# Tuning a helical minibinder against a deaminase

The target is a deaminase, or possibly one domain of it. Its binding site combines exposed loops with short helical stretches and carries several acidic side chains.

Target sequence: MVRKAVYTPEAPHPVGAYSQAIVAGDLLTISGQIPVDPATGRLSEGGPGEQTELIMRNIGAILSSVDLDYSDLVKVRIYTTGLKHFKEINEVYSRFFDKEPPARVFVEVSALPLGALVEIEAEAYLGK

Starting binder, 76 residues: QTLLERLLEQWQAGLAIVRGLRAQLRALRHQLRAITDDGAASRARKASLRAQMDDLSAILAPIEEREKAIGDRMAQ

Co-folded model of the target and the binder:
Amino acid sequence: MVRKAVYTPEAPHPVGAYSQAIVAGDLLTISGQIPVDPATGRLSEGGPGEQTELIMRNIGAILSSVDLDYSDLVKVRIYTTGLKHFKEINEVYSRFFDKEPPARVFVEVSALPLGALVEIEAEAYLGK
Amino acid sequence: QTLLERLLEQWQAGLAIVRGLRAQLRALRHQLRAITDDGAASRARKASLRAQMDDLSAILAPIEEREKAIGDRMAQ
């Protein structure tokens, strides 16, 4: 099997033509996460820090479902609707890493789905 | 009680089970990662931990499949 879709009920259920993540060889690629509570299916109405915390927990659930953790991330892409949020997002985001954080993109976009303030996609390495 | 309400109740009950089993898996993974040497006793302990994790993963797989199916129905 060359490729496998990942699903866990601990992360938001997909509501379209996408998987939560795909394993392809030694690569895990994680769909962009907006700050949806997996238990309720609702977008967080909190500020950018609270939204980042929820997103990172959802990414953590996906990683955990394939026996990985945040230290296995190799690339993260952060999208925000406002540059004024960078500091708050960075402060929350950085708490999830101890050493050697992944490669990163951090940019402003004009809008995100459902009016989210933050969206994060990520890639991880499955090798040992 | 509506169909959607019944599906949500079933889904949330299954999510609680998944969270419990995933917590056990995280604990086993933590123990496995704490073994840093490659002596014969440590290799045997790592193998035992991996076998326990495999057993839990096998229990989880059909439960997570049912959770996906319920979630798909609720999204319709």

Helix 1 of the binder runs from target P38 and A39, past target P9 and E10, to target S64, D67 and D69. Helix 2 meets target Y7, P9 and H13. Every structure here is predicted, and every binding outcome is inferred from those models without measurement.

Each round makes one mutation in the parent sequence, meaning the best design so far. Position numbers refer to the binder, and target residues are marked as such.

## The loops around target P9, H13 and A39

Problem 1. What follows from R to Q at position 22, in helix 1?

Solution. The mutation is predicted to impair binding. Arginine lies against target E10 and S65, whereas the glutamine variant cannot be placed reliably. A long, positive side chain probably suits this acidic neighbourhood.

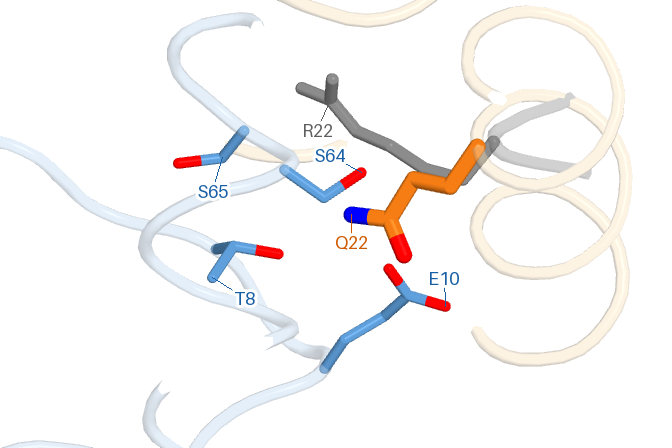
R to Q at position 22, overlaid on the parent's pose, with the old side chain gray, the new one orange and target T8, E10, S64 and S65 blue. Dashes in these pictures mark polar contacts in a single prediction; only those that persist from model to model count as bonds in the text.

Problem 2. How does Q to W at position 12, in helix 1, fare?

Solution. The variant is predicted to bind worse. Glutamine only grazes target A39, and tryptophan leaves the binding mode uncertain. Its large ring may be hard to accommodate here.

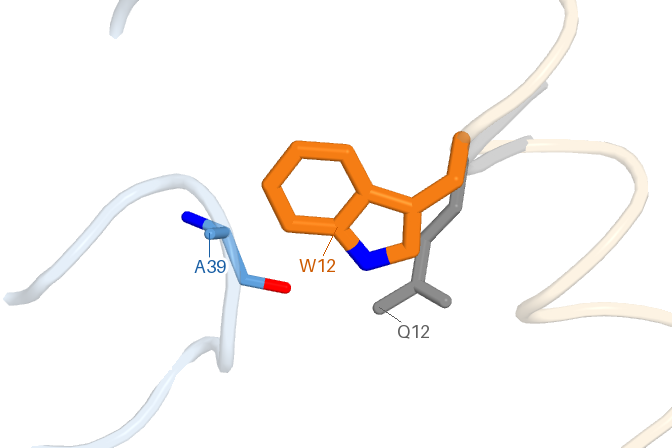
Q to W at position 12, beside target A39.

Problem 3. What does D to E at position 72, in helix 2, do?

Solution. The modelled interface deteriorates. Binder D72 hydrogen bonds to target H13, partly through backbone, but glutamate yields no dependable arrangement. Since the charge is unchanged, side-chain length seems to matter.

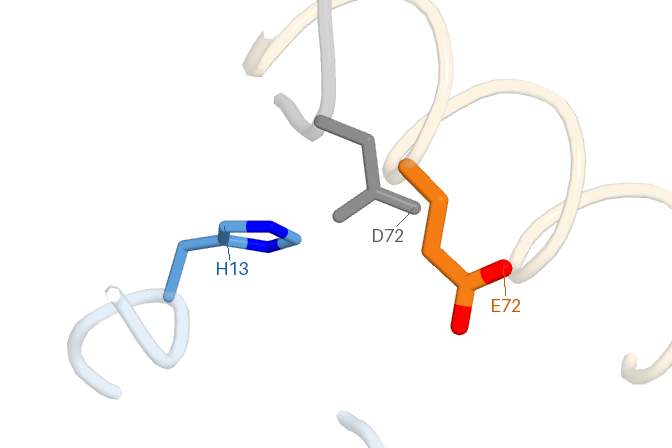
D to E at binder position 72, with target H13.

Problem 4. What happens with W to F at position 11, in helix 1?

Solution. This is predicted to be advantageous, and F11 enters the parent sequence. Tryptophan rests on target P38 and A39, while phenylalanine sits on target P9, plausibly a better fit of aromatic ring against proline. Further along, binder R22 replaces R29 in bonding to the backbone of target S64. Binder R29 trades its salt bridge with target D67 for a bond to that residue's backbone and reaches target L68.

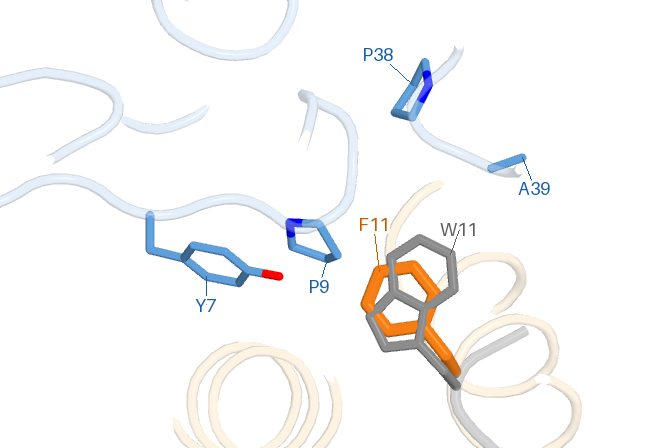
W to F at position 11, among target Y7, P9, P38 and A39.

Problem 5. What is the effect of Q to F at position 12?

Solution. It is predicted to be damaging. In this parent, glutamine hydrogen bonds to the backbone of target A39. Phenylalanine touches the same residue but cannot form that bond, which likely explains the cost.

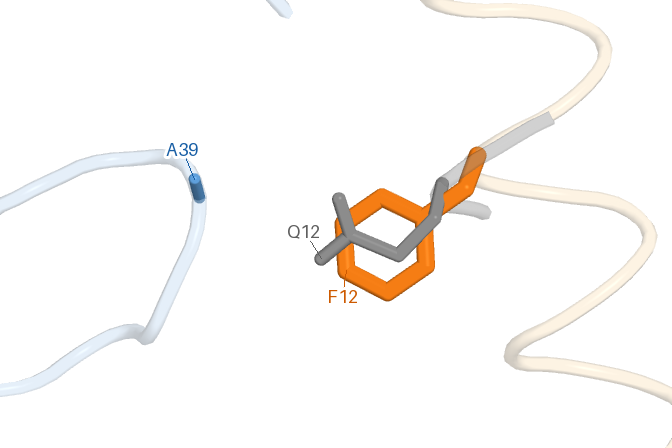
Q to F at position 12, next to target A39.

Problem 6. How does E to V at position 64, in helix 2, turn out?

Solution. The modelled interface improves greatly, and V64 is carried forward. Glutamate contacts target P9 alone, whereas valine covers target Y7 as well. A nonpolar group probably suits these rings better than a partly buried charge. Binder R22 and R29 also exchange their bonds to the target backbone for salt bridges with target E10 and D67, respectively, while binder R19 leaves target E10.

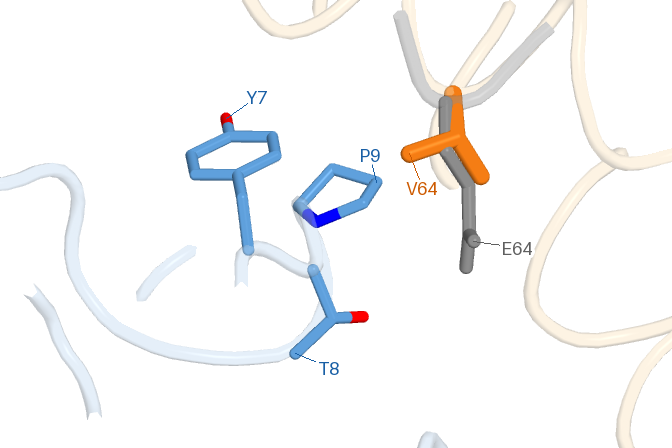
E to V at position 64, with target Y7, T8 and P9.

## The acidic patch around target D67

Problem 7. What comes of L to K at position 25, in helix 1?

Solution. The variant is predicted to bind better and becomes the parent sequence. Leucine has no consistent partner on the target, but lysine forms a salt bridge with target D67. Binder R29 gives up that pairing and bonds to the backbone of target L68, and binder R33 gains a salt bridge with target D72. The positive residues appear to cover the patch more fully.

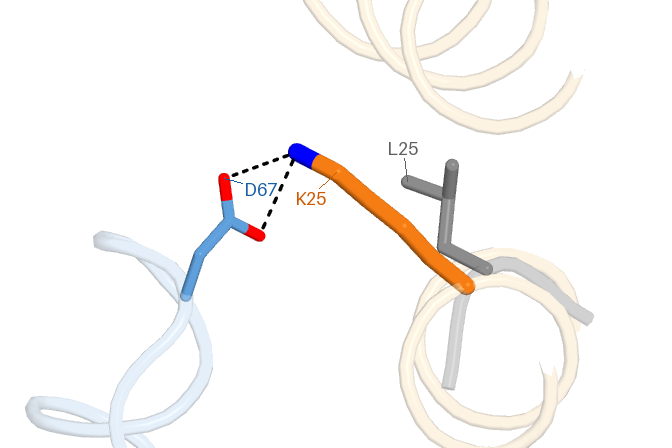
L to K at position 25, near target D67.

## The loop-facing sides of both helices

Problem 8. What does F to I at position 11 do?

Solution. It is predicted to impair binding severely. Phenylalanine's contact with target P9 disappears, and isoleucine finds no lasting substitute. Both are hydrophobic, so the phenyl ring's shape and reach seem important.

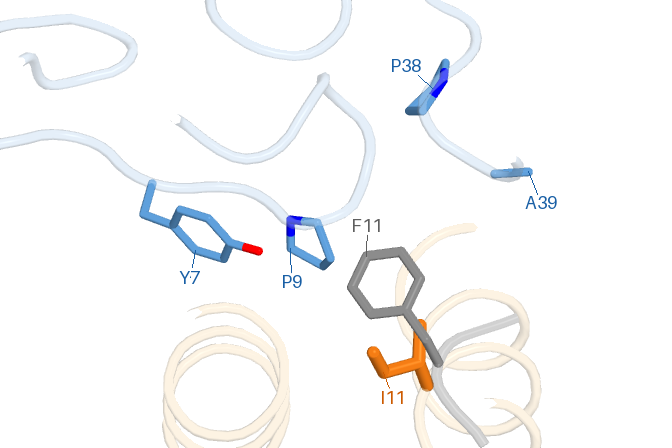
F to I at position 11, among target Y7, P9, P38 and A39.

Problem 9. What about L to S at position 15, in helix 1?

Solution. The modelled interface deteriorates sharply. Leucine spans two loops, touching target P9, E10 and A39. Serine offers a hydrogen bond to the backbone of target P9, apparently poor compensation for the lost packing.

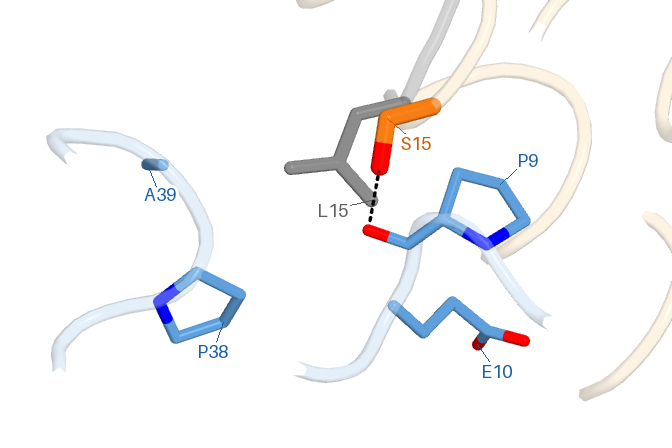
L to S at position 15, with target P9, E10, P38 and A39.

Problem 10. How does G to I at position 71, in helix 2, fare?

Solution. This variant is predicted to bind far worse. Glycine scarcely meets target H13. Isoleucine presses against it, and neighbouring binder D72 loses its hydrogen bonds to that histidine. The added bulk probably crowds out a more valuable interaction.

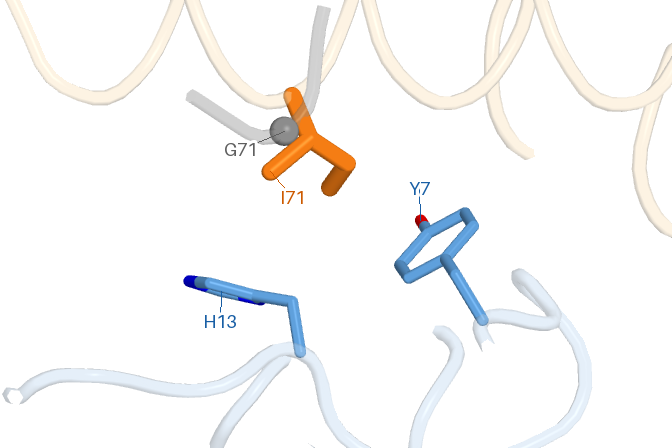
G to I at position 71, beside target Y7 and H13.

Problem 11. What does Q to F at position 12 do in the current parent sequence?

Solution. Again it is predicted to be damaging. The bond to the backbone of target A39 is lost, the ring only brushes that residue, and binder L15 loses contact with it too. The intervening mutations have not changed this position's preference.

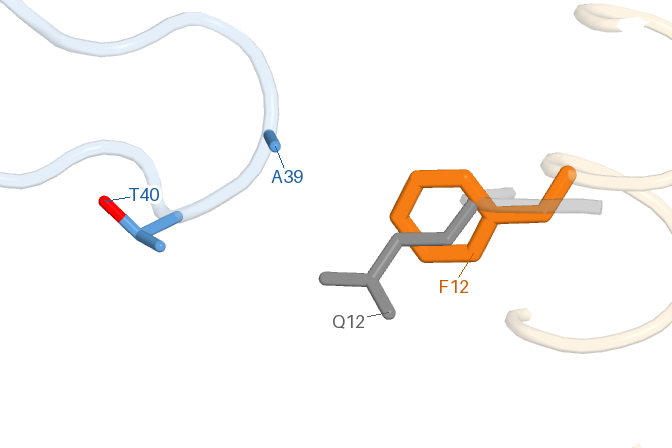
Q to F at position 12, with target A39 and T40.

## The polar contacts along helix 1

Problem 12. What follows from R to K at position 22?

Solution. Lysine is predicted to impair binding. It keeps the salt bridge with target E10 but lacks arginine's packing against target E10, S64 and S65. Binder R26 also loses its hydrogen bond to target S64. Together with round 1, this suggests that arginine's broad, flat tip matters beyond its charge.

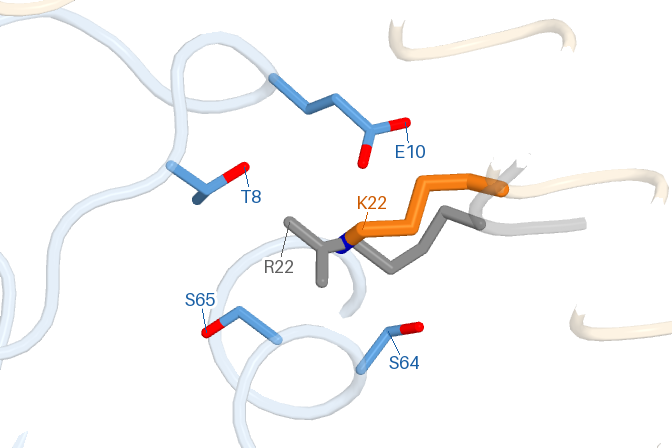
R to K at position 22, among target T8, E10, S64 and S65.

Problem 13. What happens with R to K at position 33?

Solution. The mutation is predicted to be tolerated, with no clear gain, so R33 stays. Arginine pairs with target D69 and D72, and lysine only with target D69. Keeping that salt bridge may be enough.

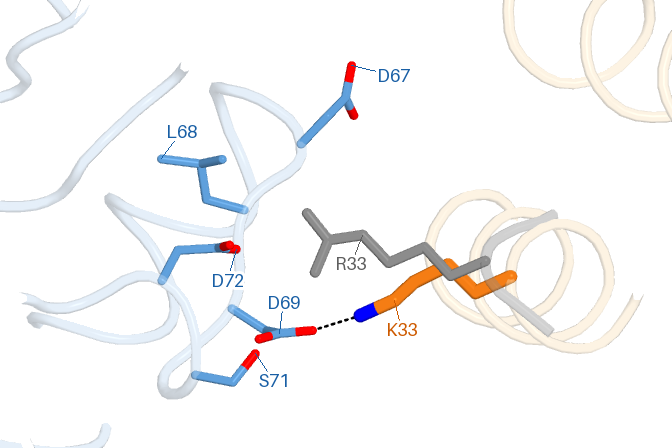
R to K at position 33, near target D67, D69 and D72.

Problem 14. How does Q to E at position 12 turn out?

Solution. The design is predicted to bind worse. Glutamate loses the bond to target A39 and makes no other stable contact. Although shaped like glutamine, it lacks the amide that can donate a hydrogen bond to a backbone carbonyl, a likely reason for the loss.

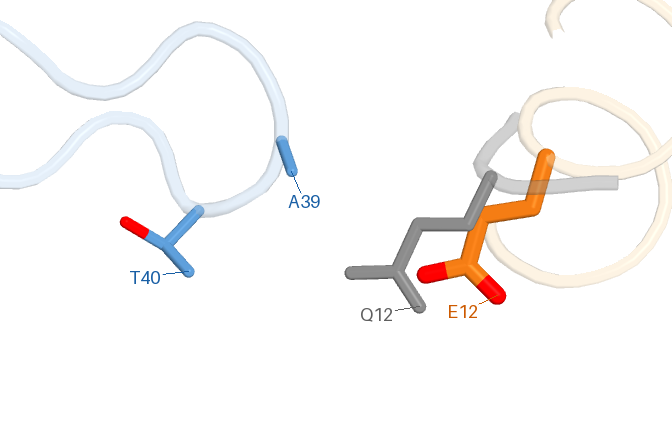
Q to E at position 12, beside target A39 and T40.

Problem 15. What is the effect of R to E at position 29?

Solution. It is predicted to be highly damaging. Arginine lies along target D67 and L68 and bonds to the latter's backbone. With glutamate, no trustworthy placement emerges, plausibly because the acidic patch repels it.

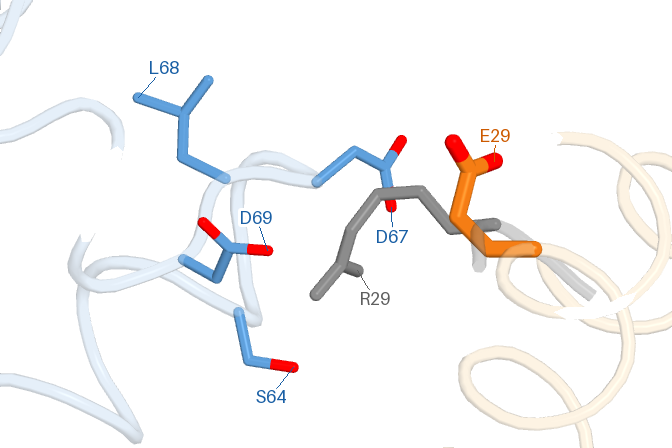
R to E at position 29, with target S64, D67, L68 and D69.

Problem 16. What comes of R to D at position 26?

Solution. The modelled interface improves, and D26 joins the parent sequence. Both residues hydrogen bond to target S64, and only arginine also packs against it, so the contacts do not explain the gain. Aspartate might ease repulsion among the binder's nearby positive residues.

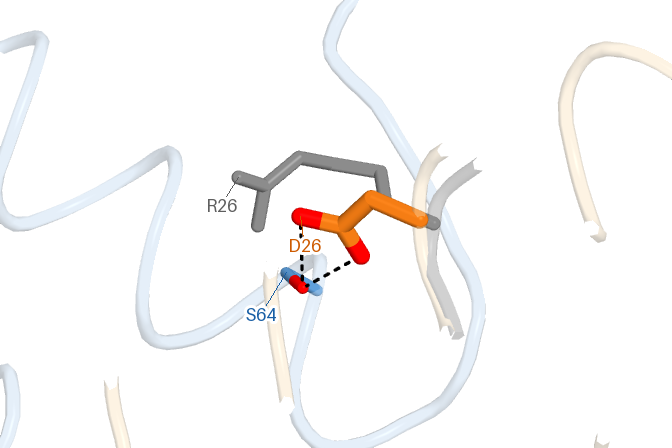
R to D at position 26, next to target S64.

## Helix 2 beside target Y7

Problem 17. What does K to R at position 68 do?

Solution. The modelled interface is essentially unchanged, and K68 is retained. Either side chain rests on target Y7, suggesting that both can lay a long stem against the ring. Added packing between binder Q12 and target A39 brings no evident benefit.

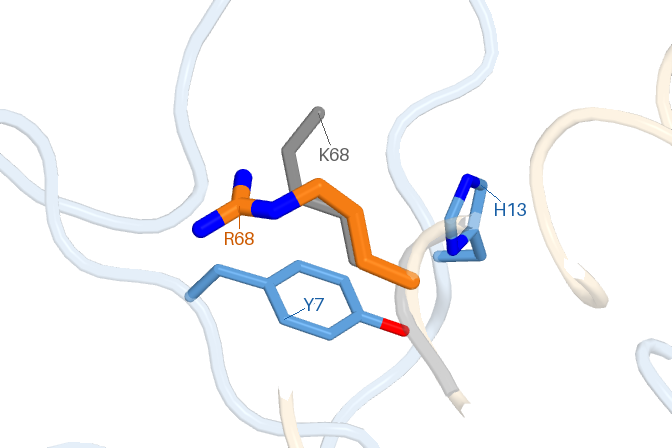
K to R at position 68, with target Y7 and H13.

## The whole interface

The best design combines F11, K25, D26 and V64. It is predicted to bind far better than the start, and its interface is modelled with confidence.

Final sequence: QTLLERLLEQFQAGLAIVRGLRAQKDALRHQLRAITDDGAASRARKASLRAQMDDLSAILAPIVEREKAIGDRMAQ

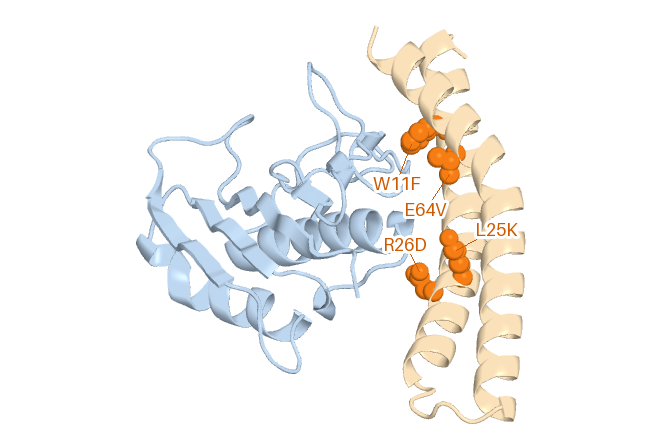
The final complex, with the target pale blue, the binder pale orange and side chains that differ from the start as orange spheres.

Around target Y7 and P9, the predictions favor well-fitted nonpolar groups: a phenyl ring at position 11, leucine at 15 and valine at 64. Flanking these, they favor glutamine at 12 for the backbone of target A39, and aspartate at 72 for target H13, with glycine leaving room at 71.

Toward the target's acidic residues, they favor arginine at positions 22 and 29 and lysine at 25. Position 26, facing target S64, does better with aspartate than arginine, while positions 33 and 68 accept lysine or arginine.

The models argue against bulky replacements at positions 12 and 71, negative charge at 12 and 29, a longer acid at 72, lysine or glutamine at 22, and any sacrifice of packing on target P9 at 11 or 15.